The target was a TrbG/VirB9 family P-type conjugative transfer protein from Xylella fastidiosa, possibly a single domain of it: DYVVSGSARWKPVRVYNDGRKTIIEMPSKMQQSEAPALLVVHKDASLFKDDETQMVNYRVQDARYIVDTIFDKAILVSGVGSSQQKVTITRGN

The starting binder was a nanobody (VHH): EVQLVESGGGVVQPGGSLRLSCVASRISLRFTWVAWYRQTPGNQRDWLATILINNKIKYADSVKGRFTVSRDNAKNTVYLQMNSLRPEDTALYYCRDDIREYWGQGTLVTVSS

Predicted complex (target, then binder):
């Protein structure tokens, strides 16, 4: 189970995994120019440090992000400055 | 606690150059988007440039060709090289981790003759 939060027009419509890879299904009309970057959030083991972000290997195919890992939290981000949009994906228990 | 600290601001004549630094503690700037903004009194912060994880850089039209961003991962530092400075570049300059939304405290740049 995944929770998707954020208000971007390209917000994922479905997120699931097959035990090895995560599939993020985007709206079917998403244009390539709108394709956000995916960053996986890793929790630092230290109690006094914030989370670290990291790009992971993924590919985009037929409006789907195919991610070569299973993550607990990830951020999709598009644009810069005042036009920046972010969507957060969090895996439930 | 996470800190972003800008430095390198100062007073410079029109046409001059300055290099600003943004040093991070408690987070790595290697795997995030780092942006520069500036602010004049009574106005909102204006976006200037962003360096992406893959080192691609996007610039606002107002500074393209005059400002350059670079990153030194060994020093956990991002730089803003400002050339051909004009009086309208006078502002408080901030760096920001655009993904995690951490701001620095700002460094003042004054361009005057």
């Amino acid at each position: 189970d995944y929770v998707v939060s954020g208000s971007a027009r390209w917000k994922p419509v479905r997120v699931y995994n097959d035990g090895r890879k995560t599939i993020i299904e985007m709206p079917s009309k998403m244009q390539q120019s709108e394709a956000p970057a995916l960053l996986v959030v890793h929790k630092d083991a230290s109690l006094f440090k914030d989370d670290e972000t990291q790009m992971v290997n993924y590919r985009v195919q037929d409006a789907r992000y195919i991610v070569d890992t299973i993550f607990d939290k990830a951020i999709l981000v598009s644009g810069v400055g005042s036009s920046q949009q972010k969507v957060t994906i969090t895996r439930g228990n | 606690e996470v800190q972003l600290v800008e430095s390198g601001g100062g007073v410079v004549q029109p046409g001059g150059s300055l290099r600003l630094s943004c040093v991070a503690s408690r987070i790595s700037l290697r795997f995030t988007w780092v942006a520069w903004y500036r602010q004049t009194p009574g106005n909102q912060r204006d976006w200037l440039a962003t360096i992406l994880i893959n080192n691609k850089i996007k610039y606002a039209d107002s500074v393209k060709g005059r400002f350059t961003v670079s990153r030194d991962n060994a020093k956990n530092t991002v730089y803003l090289q400002m050339n051909s400075l004009r009086p309208e570049d006078t502002a408080l300059y901030y760096c920001r981790d655009d993904i995690r939304e951490y701001w620095g405290q700002g460094t003042l740049v004054t361009v005057s003759s």

Residues are numbered sequentially along each chain, without an antibody numbering scheme. All structures and binding effects described here were predicted by computation, and none was measured.

The site on the target combined strands and loops. The strands supplied the hydrophobic L39, I75 and V77, along with E52, T53 and K86. One loop carried F48 and the acidic D50 and D51, and another carried V80, G81 and Q84. In the starting model, the binder's CDR3 lay against I75, V77, K86 and the acidic stretch, while CDR1 touched F48 and T53. The binder's W33, W47, T50 and K58 gathered around the target's V80. Each candidate carried one swap in the binder and was compared with the best design so far, initially the starting nanobody.

With D98R, in CDR3, the candidate was expected to be a much weaker binder. D98 had made a backbone hydrogen bond to the target's K86, and the variant could not be placed reliably on the target. Arginine has the same backbone groups, so the trouble probably lay in bringing a long, positive side chain close to a lysine.

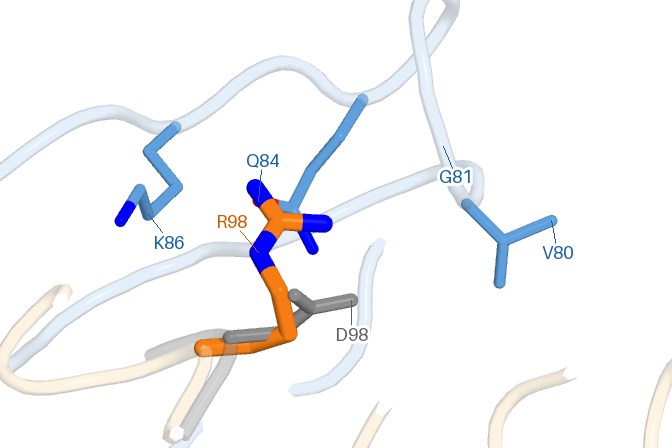
D98R laid onto the earlier design's pose, with the old side chain in gray, the new one in orange and the target's V80, G81, Q84 and K86 in blue. Each close-up shows one of several predicted models, with close polar atoms joined by dashes; a bond that most other predictions lack is treated as absent in the text.

R100H, also in CDR3, left the modelled interface about as good as before. R100 had formed a salt bridge with the target's E52 and a hydrogen bond to the backbone of D51, whereas histidine only grazed D51 and T53. Elsewhere, the binder's F31 gained contact with E52, and its E101 stopped packing against K86. Arginine's polar bonds thus seemed dispensable, but the swap offered no advantage and was not kept.

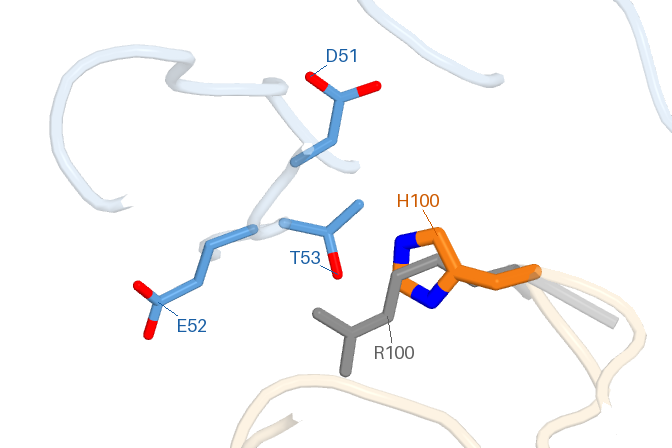
R100H beside the target's D51, E52 and T53.

F31W, in CDR1, made no real difference to predicted binding. Tryptophan preserved the hydrogen bond that F31 had made to the target's T53. That bond came from the main chain, which may be why a larger ring was tolerated without helping.

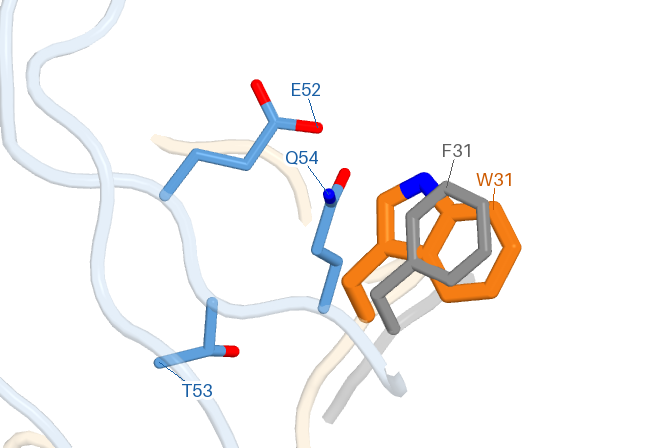
F31W with the target's E52, T53 and Q54.

The modelled interface deteriorated sharply with S28V. This CDR1 serine had only brushed the target's E52, yet the valine variant had no dependable docking arrangement. So light a contact did not explain the loss. A branched, nonpolar side chain may have suited the loop's shape or its acidic surroundings poorly.

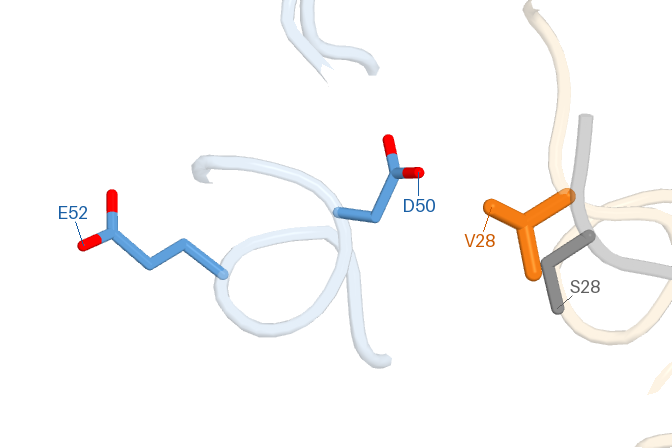
S28V near the target's D50 and E52.

The I99L candidate was expected to be a weaker binder. In CDR3, I99 had rested on the target's I75 and V77 and made a backbone hydrogen bond to K86. With leucine, the binding position became uncertain. The two residues are equally large and similarly hydrophobic, so shape was the likely issue: isoleucine branches nearer the backbone, which changes its packing and favors an extended chain.

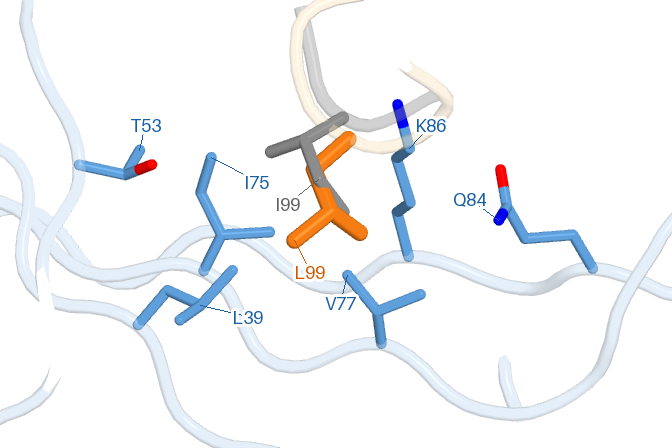
I99L among the target's L39, T53, I75, V77, Q84 and K86.

D98K produced a large deterioration in the modelled interface. No trustworthy complex emerged, so the backbone bond from position 98 to the target's K86 could no longer be assessed. Lysine and arginine had now behaved alike here, consistent with a need for a short or acidic residue, although length and charge had not been separated.

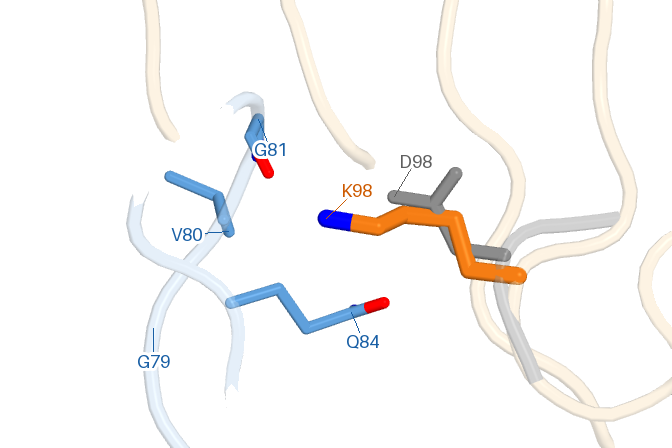
D98K laid onto the earlier design's pose, with the target's G79, V80, G81 and Q84.

Predicted binding was essentially unchanged by F31L. Leucine, like phenylalanine and tryptophan, held the backbone hydrogen bond to the target's T53. An aromatic ring therefore appeared unnecessary at this position, at least among sizeable hydrophobic residues. The starting nanobody remained the best design so far.

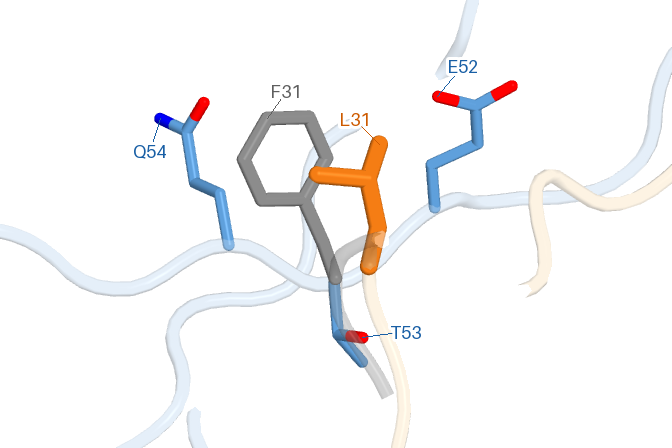
F31L with the target's E52, T53 and Q54.

I53N, in CDR2, gave a candidate expected to be a stronger binder. Isoleucine had leaned on the target's L39 and M55, and asparagine retained only the L39 contact in this model. New hydrogen bonds appeared elsewhere, from the backbone of the binder's S28 to the target's E52 and from the binder's D98 to Q84. Since the local packing did not account for the gain, the polar residue may have let the whole nanobody settle a little differently. I53N was carried forward in the new best design so far.

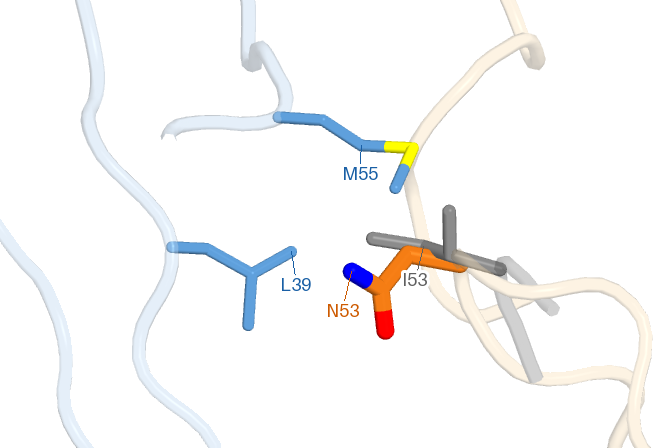
I53N next to the target's L39 and M55.

On that background, R100G made the modelled interface deteriorate severely. Arginine had lain against the target's D51, hydrogen-bonded to its backbone and paired with E52. With glycine, the nanobody had no well-defined position. Histidine had earlier been tolerated without those polar bonds, so the likelier cause was the absence of any side chain, or the added flexibility of CDR3.

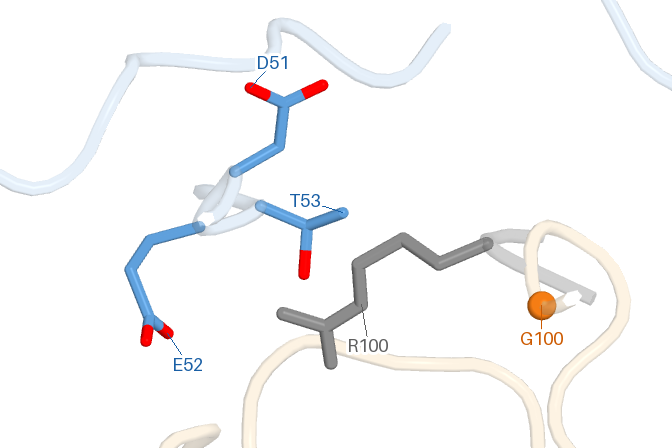
R100G laid onto the earlier design's pose, with the target's D51, E52 and T53.

With R100K, the modelled interface improved. Lysine gave up arginine's hydrogen bond and salt bridge and made only light contact with the target's D50, D51, E52 and T53. The contacts alone did not explain the improvement. Possibly a slimmer side chain kept a useful positive charge near the acidic loop while being easier to accommodate. The best design so far now carried I53N/R100K.

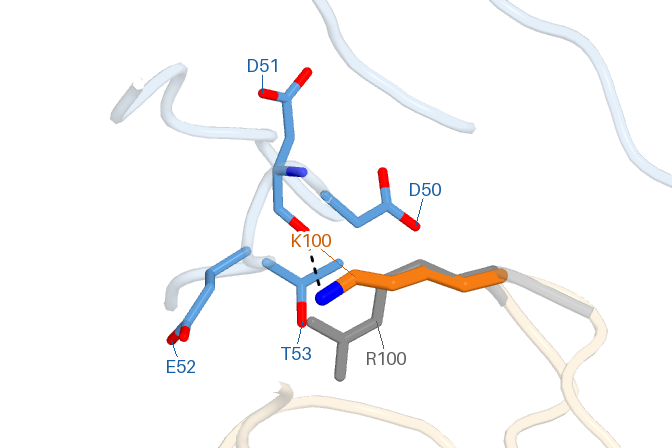
R100K alongside the target's D50, D51, E52 and T53.

S28N was expected to yield a weaker binder. Asparagine skimmed the target's E52 just as serine did in the best design so far, and the differences lay farther away. The binder's W33 gained contact with V80, but F31 lost M55, and D98 lost both its packing and its hydrogen bond with Q84. As polar asparagine and nonpolar valine had both fared worse than serine, size looked like the shared problem.

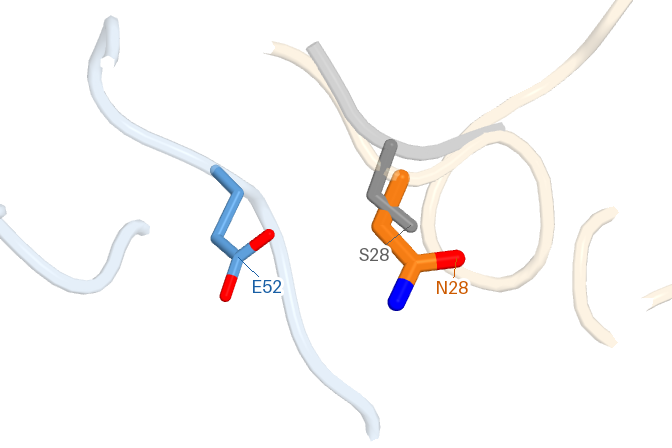
S28N near the target's E52.

The modelled interface held about steady with R30N. Both the old and new residues at this CDR1 position made only glancing contact with the target's T53. Its positive charge apparently contributed little, and R30 stayed in place.

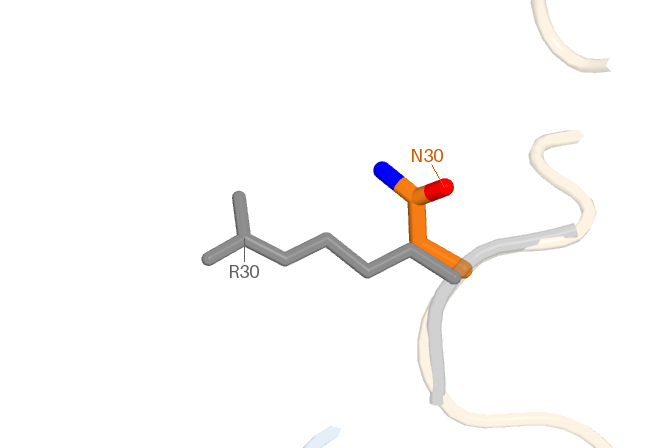
R30N, with no target residue close enough to be drawn.

For R26V, also in CDR1, the modelled interface deteriorated. Arginine had been in faint contact with the target's F48, while valine lightly touched F48, K49 and D50. Having more neighbors did not mean packing well against them. The contacts gave no clear cause, though removing a positive charge near an acidic loop could have contributed.

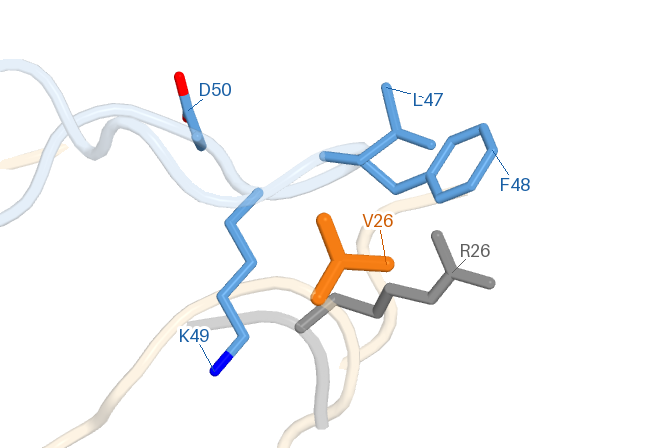
R26V beside the target's L47, F48, K49 and D50.

R96D, at the base of CDR3, was expected to make a far weaker binder. R96 had only just reached the target's Q84, yet the charge reversal left the arrangement of the complex unresolved. The direct contact was too slight to explain this. Arginine may have supported CDR3 from within the nanobody, where the swap placed another acid directly before the binder's D97 and D98.

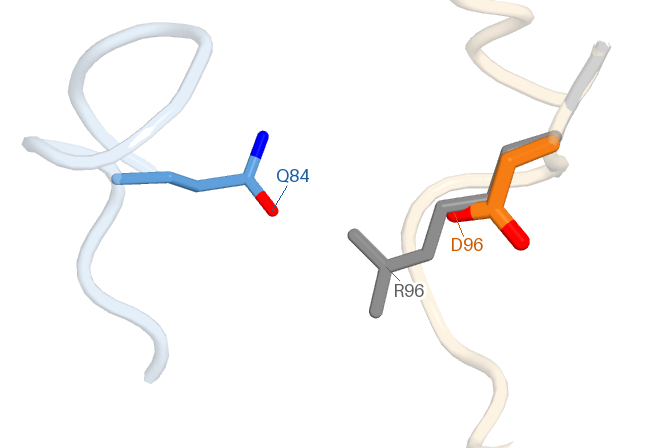
R96D laid onto the earlier design's pose, with the target's Q84.

I27D led to a candidate expected to be a weaker binder. The CDR1 isoleucine had sat against the target's D50. Aspartate kept that contact but brought a negative charge close to another, making repulsion the most plausible explanation.

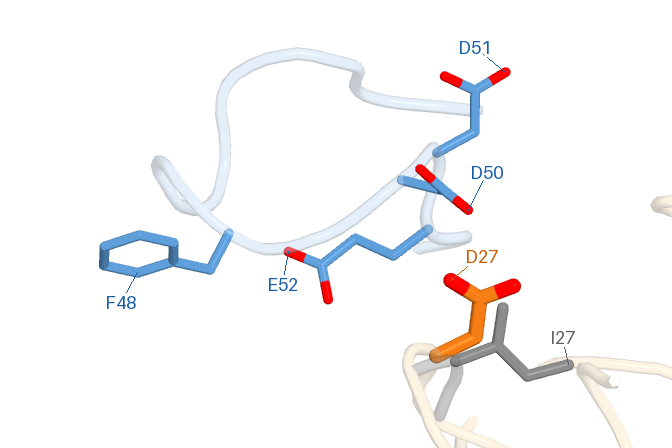
I27D facing the target's F48, D50, D51 and E52.

The modelled interface deteriorated with S28K. Although lysine might seem a natural partner for the target's E52, it formed no salt bridge and stayed in marginal contact, as serine had. Meanwhile the binder's F31 lost M55, N53 lost L39, and D98 lost its hydrogen bond to Q84. Valine, asparagine and lysine differ in chemistry but are all larger than serine, which suggested that extra bulk here disturbed how the nanobody sat.

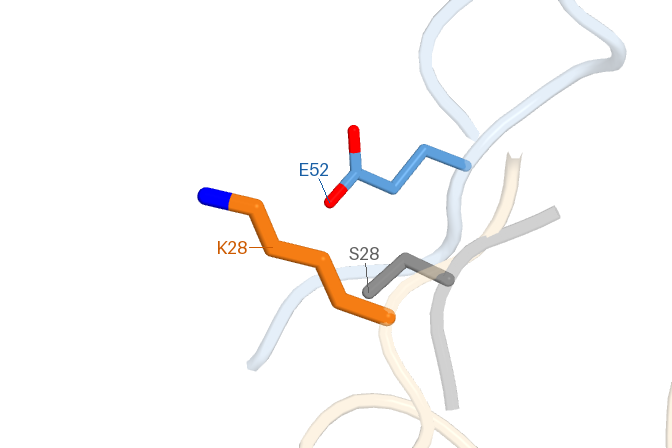
S28K near the target's E52.

I27T made the modelled interface improve. In place of isoleucine's contact with the target's D50, threonine formed a hydrogen bond to E52, and the binder's K100 gained a salt bridge with that same glutamate. Threonine branches like isoleucine but offers an uncharged hydroxyl, so it could probably engage the acidic stretch without the repulsion inferred for aspartate. I27T joined I53N/R100K in the best design so far.

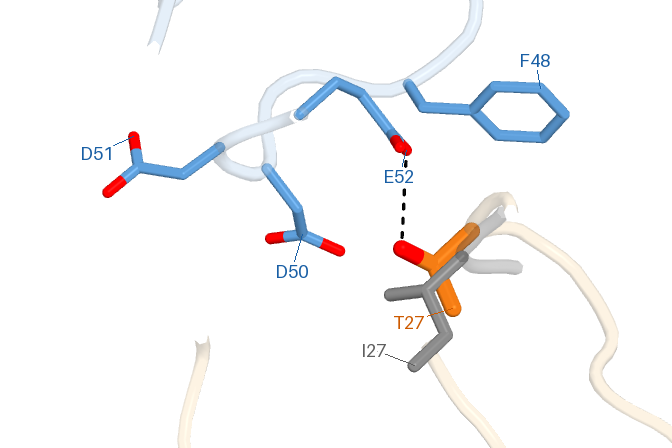
I27T facing the target's F48, D50, D51 and E52.

With I99Y, the candidate was expected to be a considerably weaker binder. By this stage I99 nestled against the target's L39, T53 and V77, and the tyrosine variant found no convincing placement. Its large ring and hydroxyl probably fitted this patch poorly. Together with the milder loss for leucine, this pointed to a site sensitive to both shape and size.

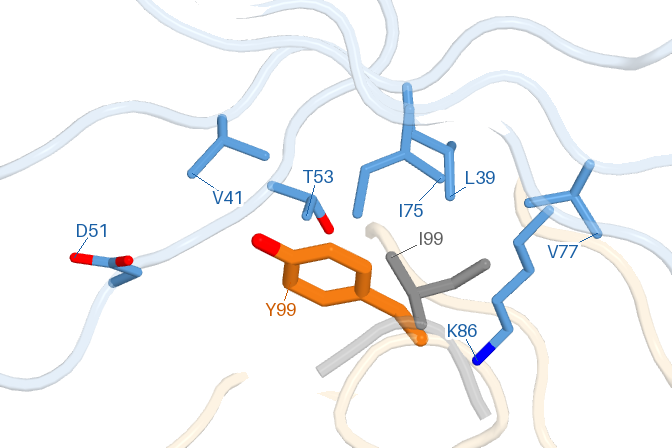
I99Y among the target's L39, V41, D51, T53, I75, V77 and K86.

The best design overall carried I27T/I53N/R100K: EVQLVESGGGVVQPGGSLRLSCVASRTSLRFTWVAWYRQTPGNQRDWLATILNNNKIKYADSVKGRFTVSRDNAKNTVYLQMNSLRPEDTALYYCRDDIKEYWGQGTLVTVSS

It was expected to be a much stronger binder than the starting nanobody, although its modelled interface was only moderately certain. In that model, the binder's T27, S28 backbone and K100 converged on the target's E52. N53 touched both L39 and M55, and D98 bonded to Q84 and, through its backbone, to K86.

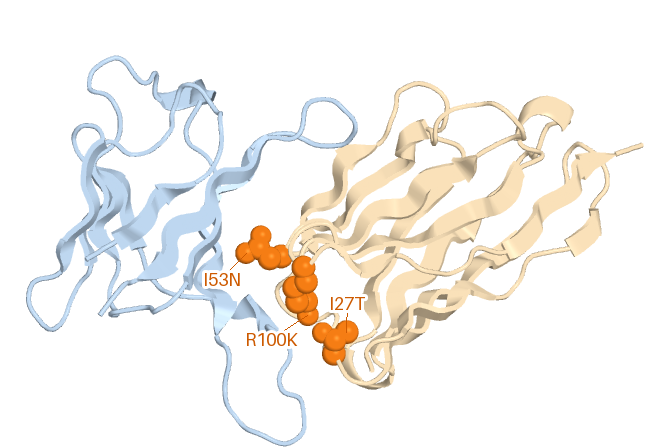
The whole final complex, with the target in pale blue, the binder in pale orange and the side chains that differ from the start as orange spheres.

For this target, the predictions favored a binder that met the acidic D50 to E52 stretch with hydrogen bond donors and positive charge: threonine at binder position 27, a small serine at 28 and lysine at 100, with arginine retained at 26. The patch around the target's L39 and V77 favored isoleucine at 99, while asparagine did better than isoleucine at 53. Near the target's Q84 and K86, the models favored keeping the binder's D98 and also R96, despite the latter's proximity to the like-charged K86. Position 31 bonded through its backbone and accepted each hydrophobic residue tried, and position 30 tolerated losing its charge. The binder's E101 salt bridge to K86, its W33 contact with V77 and the packing of W47, T50 and K58 on V80 also carried the modelled interface, but were never tested by a swap. The changes the predictions disfavored were an acid at 27 or 96, valine at 26, extra bulk at 28, a long basic residue at 98, leucine or tyrosine at 99, and glycine at 100.